Client: The surface I want to bind is awkward. It has greasy patches, some of them aromatic, but threonines break them up and acidic side chains sit around them. A purely oily binder would leave the acids without partners, and a purely charged one would waste the grease. The target is a carrier domain-containing protein from Candidatus Woesebacteria, and the binder is a small helical protein.

Target sequence: MDETLNINKIKELLASQIGVEPEDIDEEDFFTEDLHMTPTDLTDFTNVLEKEGFNTAKVDFTEIETVGDLIEALFQHEELK
Starting binder: SRRRRRRRELRQKAFILIAVLMQFVRNGPPDDEVDRVERLAREVIERIEANGFDDEFADDLREMRELLDELERQRS

Structure prediction before any mutation:
């Protein structure tokens, strides 16, 4: 498993969703204040992640504030070995 | 300050809970998470009110309440 490739993919998907370049996304960015996402934007992004094969069903979104939080949560619940 | 820190925390919690509630309404809630998320959302509403942020968060409160009501209708 290559965590770096998955992290890059997640950033690419997020950048495409909100209309920025992947290089503009830092893991320390808050979805609200730094990326200016609405709750609808985040909900739509989770559907994109599911479509691309990431398992969001076990992610505890109530603990998510930054891009890095989401990335970390996705890998904590990795179903593949 | 403590008040500024509490406001920031509650804004972030309201944001994520609204997103999660929207996901539950759209896609059907996971059976083992819906009660916990509803309780967390109601706790955030109470904290906003207890801190006197009602007017500042009026749109967030309305949306959280509407989503909670919709979820209850779907589960009934």
């Amino acid at each position: 498993m290559d965590e770096t490739l998955n992290i890059n993919k997640i950033k690419e998907l997020l950048a495409s969703q909100i209309g920025v370049e992947p290089e503009d996304i830092d893991e320390e960015d808050f979805f609200t204040e730094d990326l200016h996402m609405t709750p609808t934007d985040l909900t739509d992004f989770t559907n994109v992640l599911e479509k691309e094969g990431f398992n969001t069903a076990k992610v505890d979104f109530t603990e998510i504030e930054t891009v890095g939080d989401l990335i970390e949560a996705l890998f904590q619940h990795e179903e593949l070995k | 300050s403590r008040r500024r820190r509490r406001r920031r925390e509650l804004r972030q919690k309201a944001f994520i809970l609204i997103a999660v509630l929207m996901q539950f309404v759209r896609n059907g809630p996971p059976d083992d998470e819906v009660d916990r998320v509803e309780r967390l959302a109601r706790e955030v509403i109470e904290r906003i009110e207890a801190n006197g942020f009602d007017d500042e968060f009026a749109d967030d409160l309305r949306e959280m309440r509407e989503l909670l009501d919709e979820l209850e209708r779907q589960r009934s």

Consultant: Everything I can tell you here, structures and outcomes alike, is computed, and nothing has been measured. In the starting model, binder helix 1 does most of the work. F15 sits among target F31, T32, M37, T38, P39 and L42, while I16 covers target F61 and T62. At the edges, binder R26 pairs with target D44, and R36 on helix 2 pairs with target D60.

Client: Take Q12H together with L40A. What do those positions do, and what follows?

Consultant: Q12, on helix 1, rests against target F30, and L40, on helix 2, against target T62. The pair underperforms in silico, so the starting design remains the current lead. The variant has no reliable modelled pose, so its new contacts can't be read. Alanine is much smaller than leucine and may cover T62 poorly, but the two edits aren't separated.

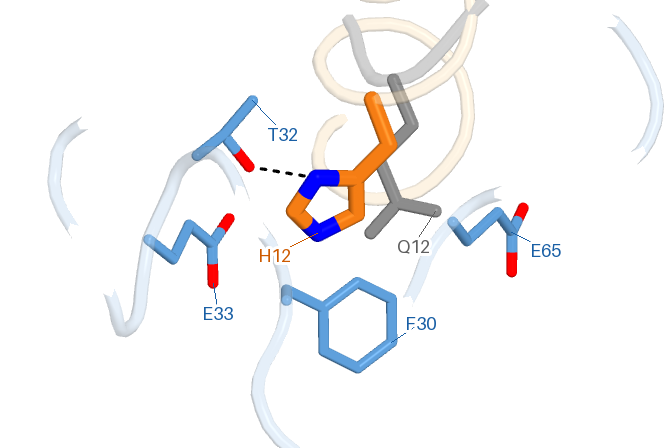
Q12H near target F30, T32, E33 and E65, with the old side chain in gray, the new one in orange and the target's residues in blue. The close-ups each come from a single predicted structure, whose polar contacts are dashed; the text counts only contacts that most of the models share.

Client: Now Q23L, further along helix 1.

Consultant: Q23 only grazes target T43 and T46. The predicted effect is positive, and L23 joins the current lead. The leucine now lies firmly against target T43. A likely reason is that a nonpolar side chain suits the methyl group of that threonine better than glutamine's polar end does.

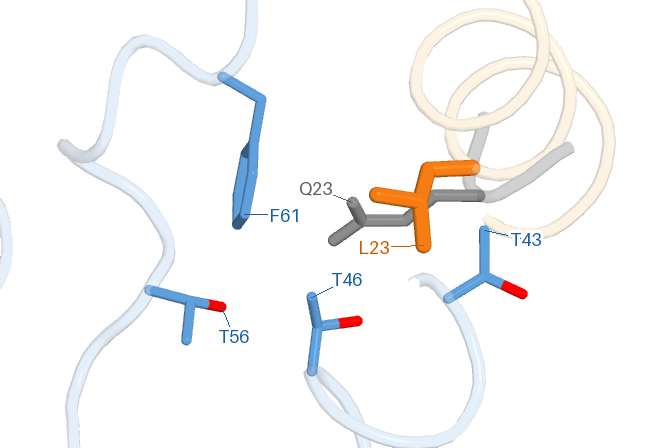
Q23L beside target T43, T46, T56 and F61.

Client: With L23 in place, what about Q12D plus A19Q?

Consultant: In the current lead, Q12 touches target F30 and hydrogen-bonds to target E33, while A19 sits against target P39. This variant ranks far lower, and the lead stands. The binder no longer settles into a dependable pose. An aspartate facing the acidic E33 would be expected to repel it, though the bulkier Q19 could also be at fault.

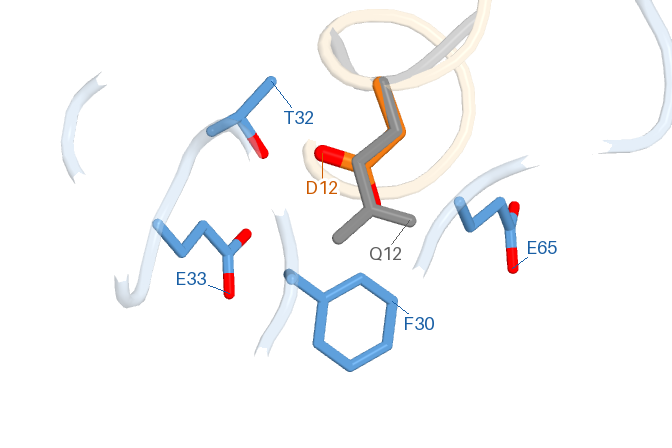
Q12D laid onto the earlier design's pose, near target F30, T32, E33 and E65.

Client: Does L23 need its size? Try L23A.

Consultant: L23 packs against target T43. Cutting it back is expected to reduce affinity, so L23 stays. A23 hardly reaches T43. The backbone of A19 gains a hydrogen bond to T43, but I16 loses its contact with target T62. As this is a single edit, the inference is fairly clean: alanine is too small to fill the space leucine occupied.

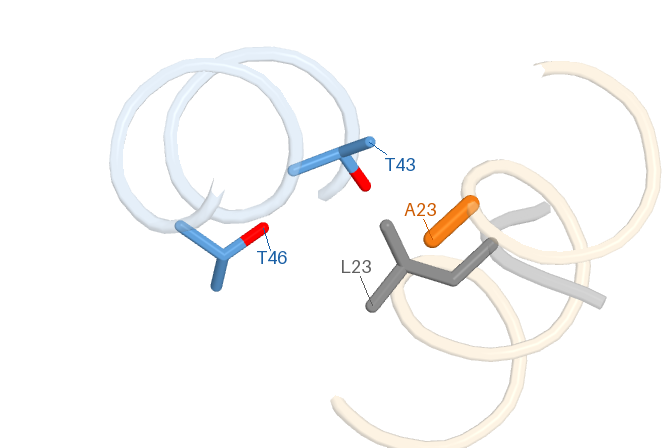
L23A beside target T43 and T46.

Client: Next, I16L with R36S.

Consultant: I16 covers target F61 and T62. R36 forms a salt bridge with target D60 and a hydrogen bond to target T62. The combination is predicted to be very harmful and is dropped. No trustworthy pose emerges. Serine has no charge to offer D60, which may contribute, but the blame can't be divided between the two positions.

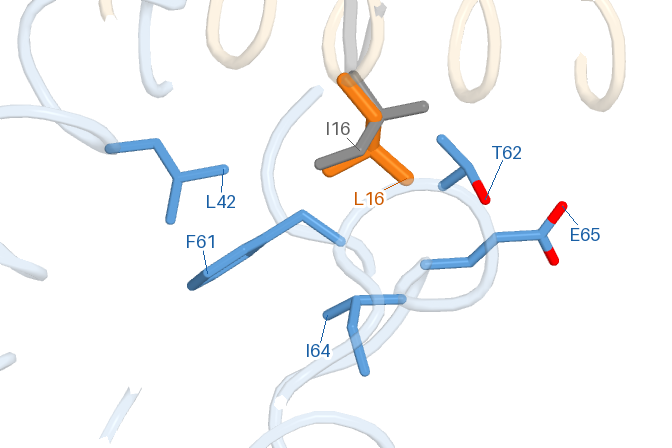
I16L near target L42, F61, T62, I64 and E65.

Client: And a broader change: Q12E, F15L, I16L and R36Y together?

Consultant: Those positions cover much of the interface: Q12 at target F30 and E33, F15 across F31, T32, T38, P39 and L42, I16 at F61 and T62, and R36 at D60 and T62. The variant underperforms badly in silico, and the current lead is unchanged. Its placement on the target is unresolved. Glutamate at position 12 would put like charge near target E33, one plausible problem among four edits.

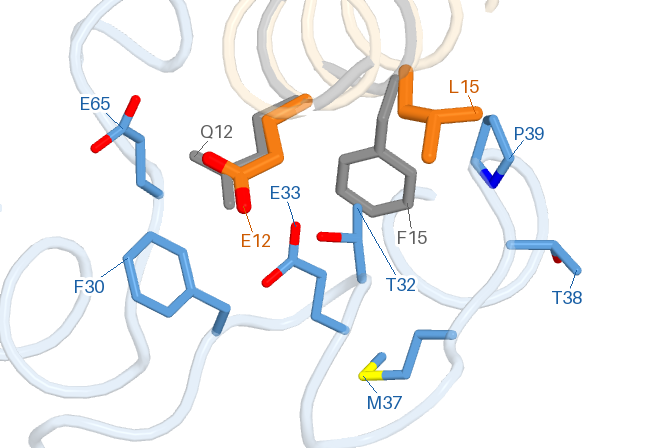
F15L and Q12E laid onto the earlier design's pose, near target F30, T32, E33, M37, T38, P39 and E65.

Client: What if F15 stays aromatic, as in F15Y, alongside R8D, R26Y and R36H?

Consultant: R8 packs against target E33 and pairs with its charge. F15 has the hydrophobic contacts already described, R26 is only marginally near target T43, D44 and N47, and R36 holds D60 and T62. The predicted effect is strongly negative, so none of the four is kept. Again the model finds no convincing pose. R8D swaps attraction to E33 for repulsion, a probable contributor, but the set says little about tyrosine itself.

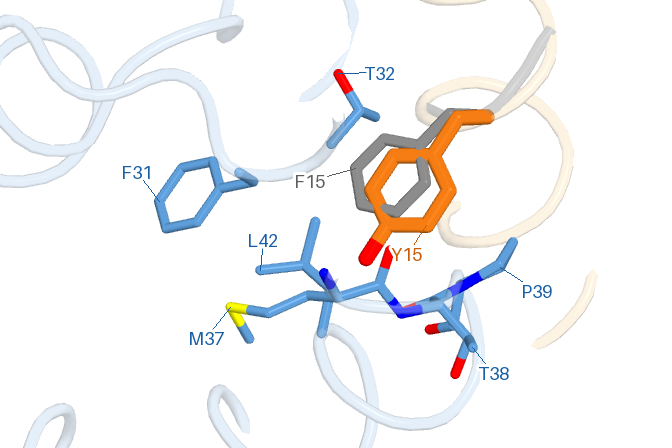
F15Y laid onto the earlier design's pose, near target F31, T32, M37, T38, P39 and L42.

Client: Then reverse the charge idea: Q12R, with M22I.

Consultant: Q12 touches target F30 and hydrogen-bonds to E33, and M22 packs against target P39. This pair outperforms in silico by a wide margin and becomes the current lead. R12 keeps F30, adds contact with target E65 and forms a salt bridge with E33, while R8 gives up its own hold on E33. I22 keeps P39 and adds T43. Positive charge between two acids probably helps, though M22I may share the credit.

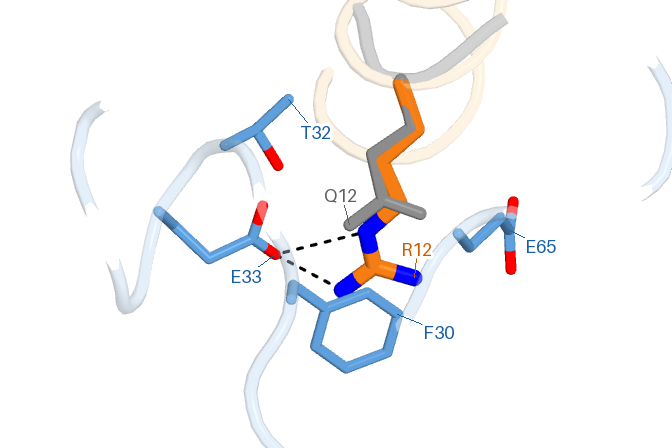
Q12R near target F30, T32, E33 and E65.

Client: With R12 and I22 carried forward, would another positive charge help, at L17K?

Consultant: L17 only skims target T62. Even so, the edit is predicted to be severely harmful, and L17 is retained. The pose is lost, so there are no new contacts to interpret. A charged lysine may be poorly tolerated where a greasy side chain sat, but L17's slight target contact doesn't explain so large a drop.

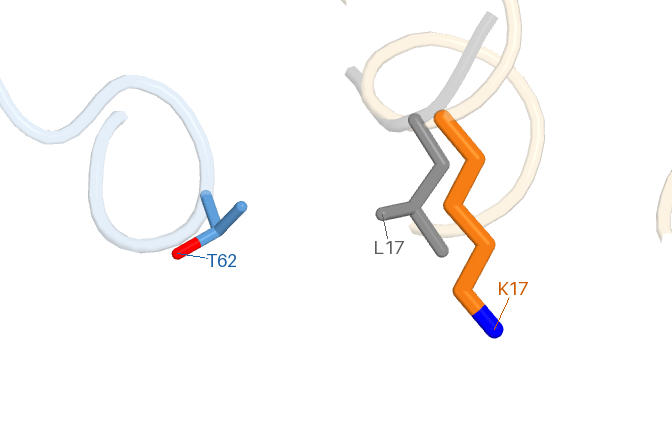
L17K near target T62.

Client: Is it R12's charge that matters, or just its bulk? R12I should tell.

Consultant: R12 lies against target F30 and E65 and pairs with E33. R12I ranks lower, so the arginine stays. I12 still touches F30 and E65 but can't form the salt bridge. R8 swings back to F30 and E33 and restores a bridge there, apparently without making up the difference. With only one edit, the missing charge at position 12 is the likely reason.

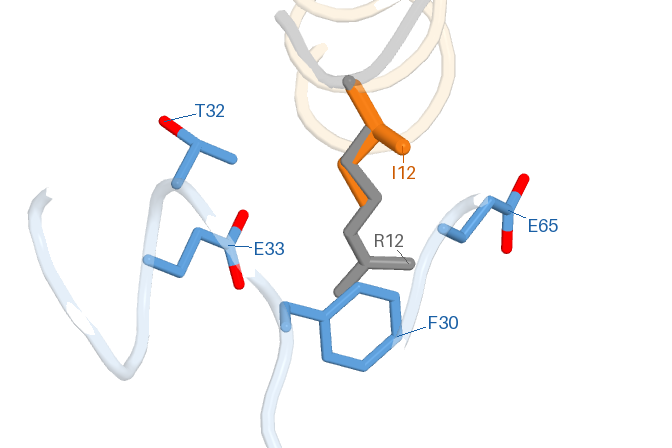
R12I near target F30, T32, E33 and E65.

Client: Consider L17P, L23I, R36Y and L40F at once.

Consultant: L17 is close to target T62, L23 packs against T43 and F61, R36 holds D60 and T62, and L40 rests on T62. The group is expected to reduce affinity greatly, and the lead doesn't move. No stable pose is predicted. Proline tends to disrupt helices, so L17P is a reasonable suspect, but this variant can't judge the other three edits.

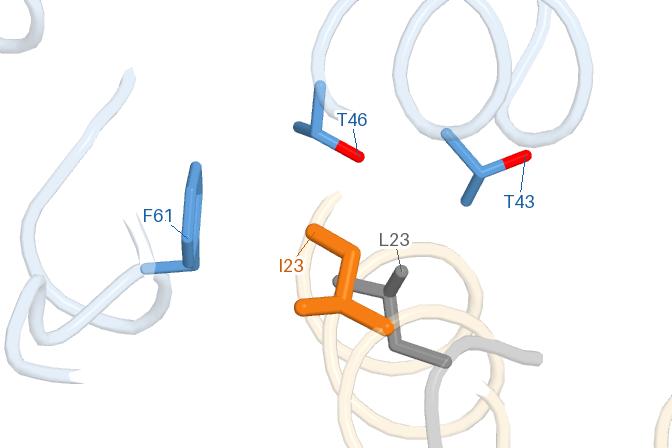
L23I beside target T43, T46 and F61.

Client: F15 has only been changed in company. What does F15Q do alone?

Consultant: F15 spans target F31, T32, M37, T38, P39 and L42. Replacing it is predicted to be harmful, so the phenylalanine stays. Q15 keeps only T32 and P39. R12 gains a salt bridge with target E65, but I16 loses F61. The probable cause is the loss of a large aromatic side chain from a mostly nonpolar pocket.

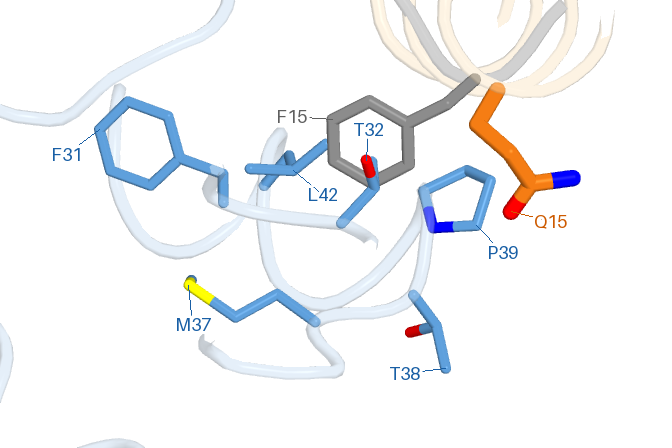
F15Q near target F31, T32, M37, T38, P39 and L42.

Client: Would a polar residue be any better next door, as in I16S?

Consultant: I16 packs against target F61 and T62. This edit is expected to enhance affinity, and S16 enters the current lead. S16 gives up F61 but keeps T62, and its side chain hydrogen-bonds to the backbone of target I64. V20 picks up T62, while A19 loses L42. The new polar contact probably outweighs the lost greasy one.

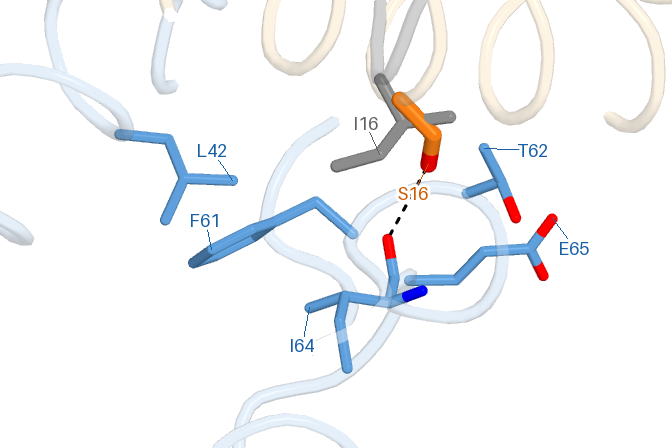
I16S near target L42, F61, T62, I64 and E65.

Client: On that design, how about K13Y?

Consultant: K13 comes only marginally close to target E65. K13Y ranks lower, and the lysine is kept. Y13 is just as marginal, near T62 and E65, and F15 loses its contact with target M37. Tyrosine lacks the positive charge that could favor an acidic neighbor, which may explain the drop, though the contacts here are thin evidence.

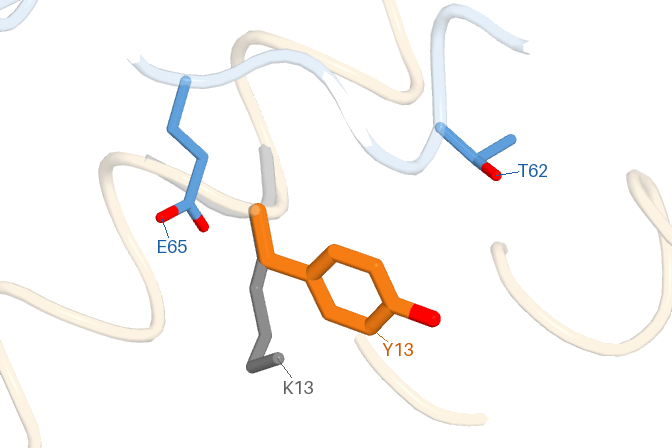
K13Y near target T62 and E65.

Client: And R12M, K13A, R26Q and E63F together?

Consultant: R12 bridges to target E33 and touches F30 and E65. K13 is near E65, R26 near T43, D44 and N47, and E63, on helix 3, near T40, all three marginally. The set underperforms heavily in silico and is set aside. M12 still touches F30, T32, E33 and E65, and R8 regains its bridge to E33, but the other three new residues make no lasting target contact, and F15 loses M37. Three positive charges are gone from a binder facing acids, a likely factor, though E63F is mixed in.

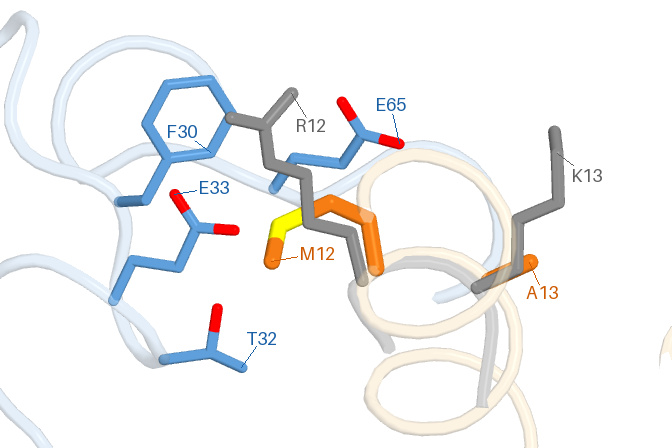
R12M and K13A near target F30, T32, E33 and E65.

Client: What about L17F, A19P, R26G and R36Y?

Consultant: L17 and R26 have only light target contact, A19 packs against P39, and R36 pairs with D60. The predicted effect is strongly negative, and all four are discarded. The complex has no dependable pose. Proline within helix 1 is again a plausible culprit, without being proven one.

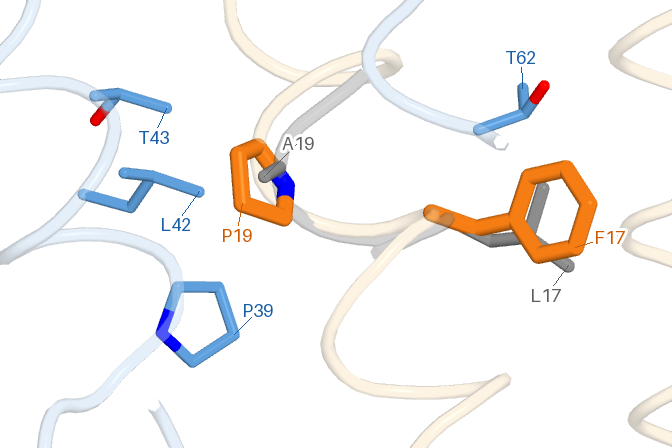
A19P and L17F laid onto the earlier design's pose, near target P39, L42, T43 and T62.

Client: Then I18T and V20S on helix 1, with F57L and E66A on helix 3.

Consultant: I18 packs against target P39, and V20 against F61 and T62. F57 and E66 have no steady target contact. The variant ranks higher, and all four edits are carried forward. T18 keeps P39. S20 keeps F61 but drops T62, which V37 on helix 2 picks up. F15 loses M37, and L57 and A66 still don't touch the target. These contacts don't clearly explain the gain, and the four edits can't be ranked against each other.

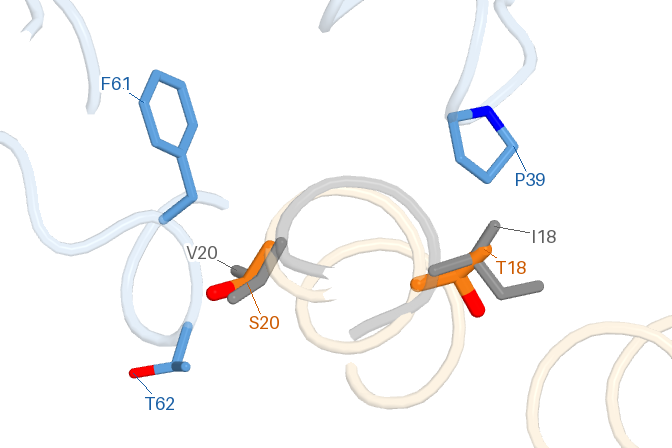
V20S and I18T near target P39, F61 and T62.

Client: So which design comes out on top, and how does it differ from the start?

Consultant: That latest variant is the best overall, and it is predicted to be far better than the starting design. It carries Q12R, I16S, I18T, V20S, M22I, Q23L, F57L and E66A.

Final binder: SRRRRRRRELRRKAFSLTASLILFVRNGPPDDEVDRVERLAREVIERIEANGFDDELADDLREMRALLDELERQRS

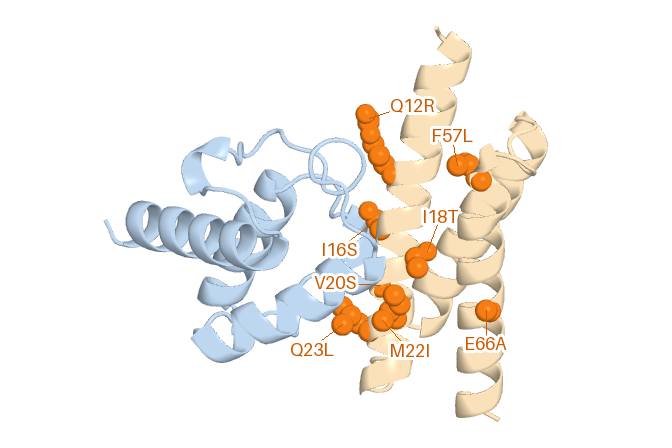
The whole final complex, with the target in pale blue, the binder in pale orange and the side chains that differ from the start as orange spheres.

Client: What does this target want from a binder?

Consultant: The predictions favor a helix with a greasy center, a few polar contacts and positive charge at its edges. The best-supported positions are those changed alone. Position 15 wants phenylalanine, for the pocket around target F31, P39 and L42. Position 23 wants leucine, against T43 and F61, since both glutamine and alanine rank lower. Position 12 wants arginine, facing E33 and E65, because isoleucine keeps the contacts there but loses the bridge. Position 16 favors serine over isoleucine, with its hydrogen bond to the I64 backbone. Position 17 should stay leucine rather than lysine, and position 13 lysine rather than tyrosine.

Other lessons are looser. R26 and R36 pair with target D44 and D60 in the final model, and every variant that replaced either one fared far worse, but always alongside other edits. I22, T18 and S20 also arrived in company, so they are compatible with a good interface rather than proven improvements.

As for what to avoid, the predictions weigh against shrinking L23, making F15 polar or placing a charge at position 17. Acidic residues near target E33 and prolines within helix 1 appear only in failed combinations, so treat them as sensible cautions rather than settled rules. Nor is more grease always better: at position 16, a small polar side chain is predicted to do more than a larger oily one.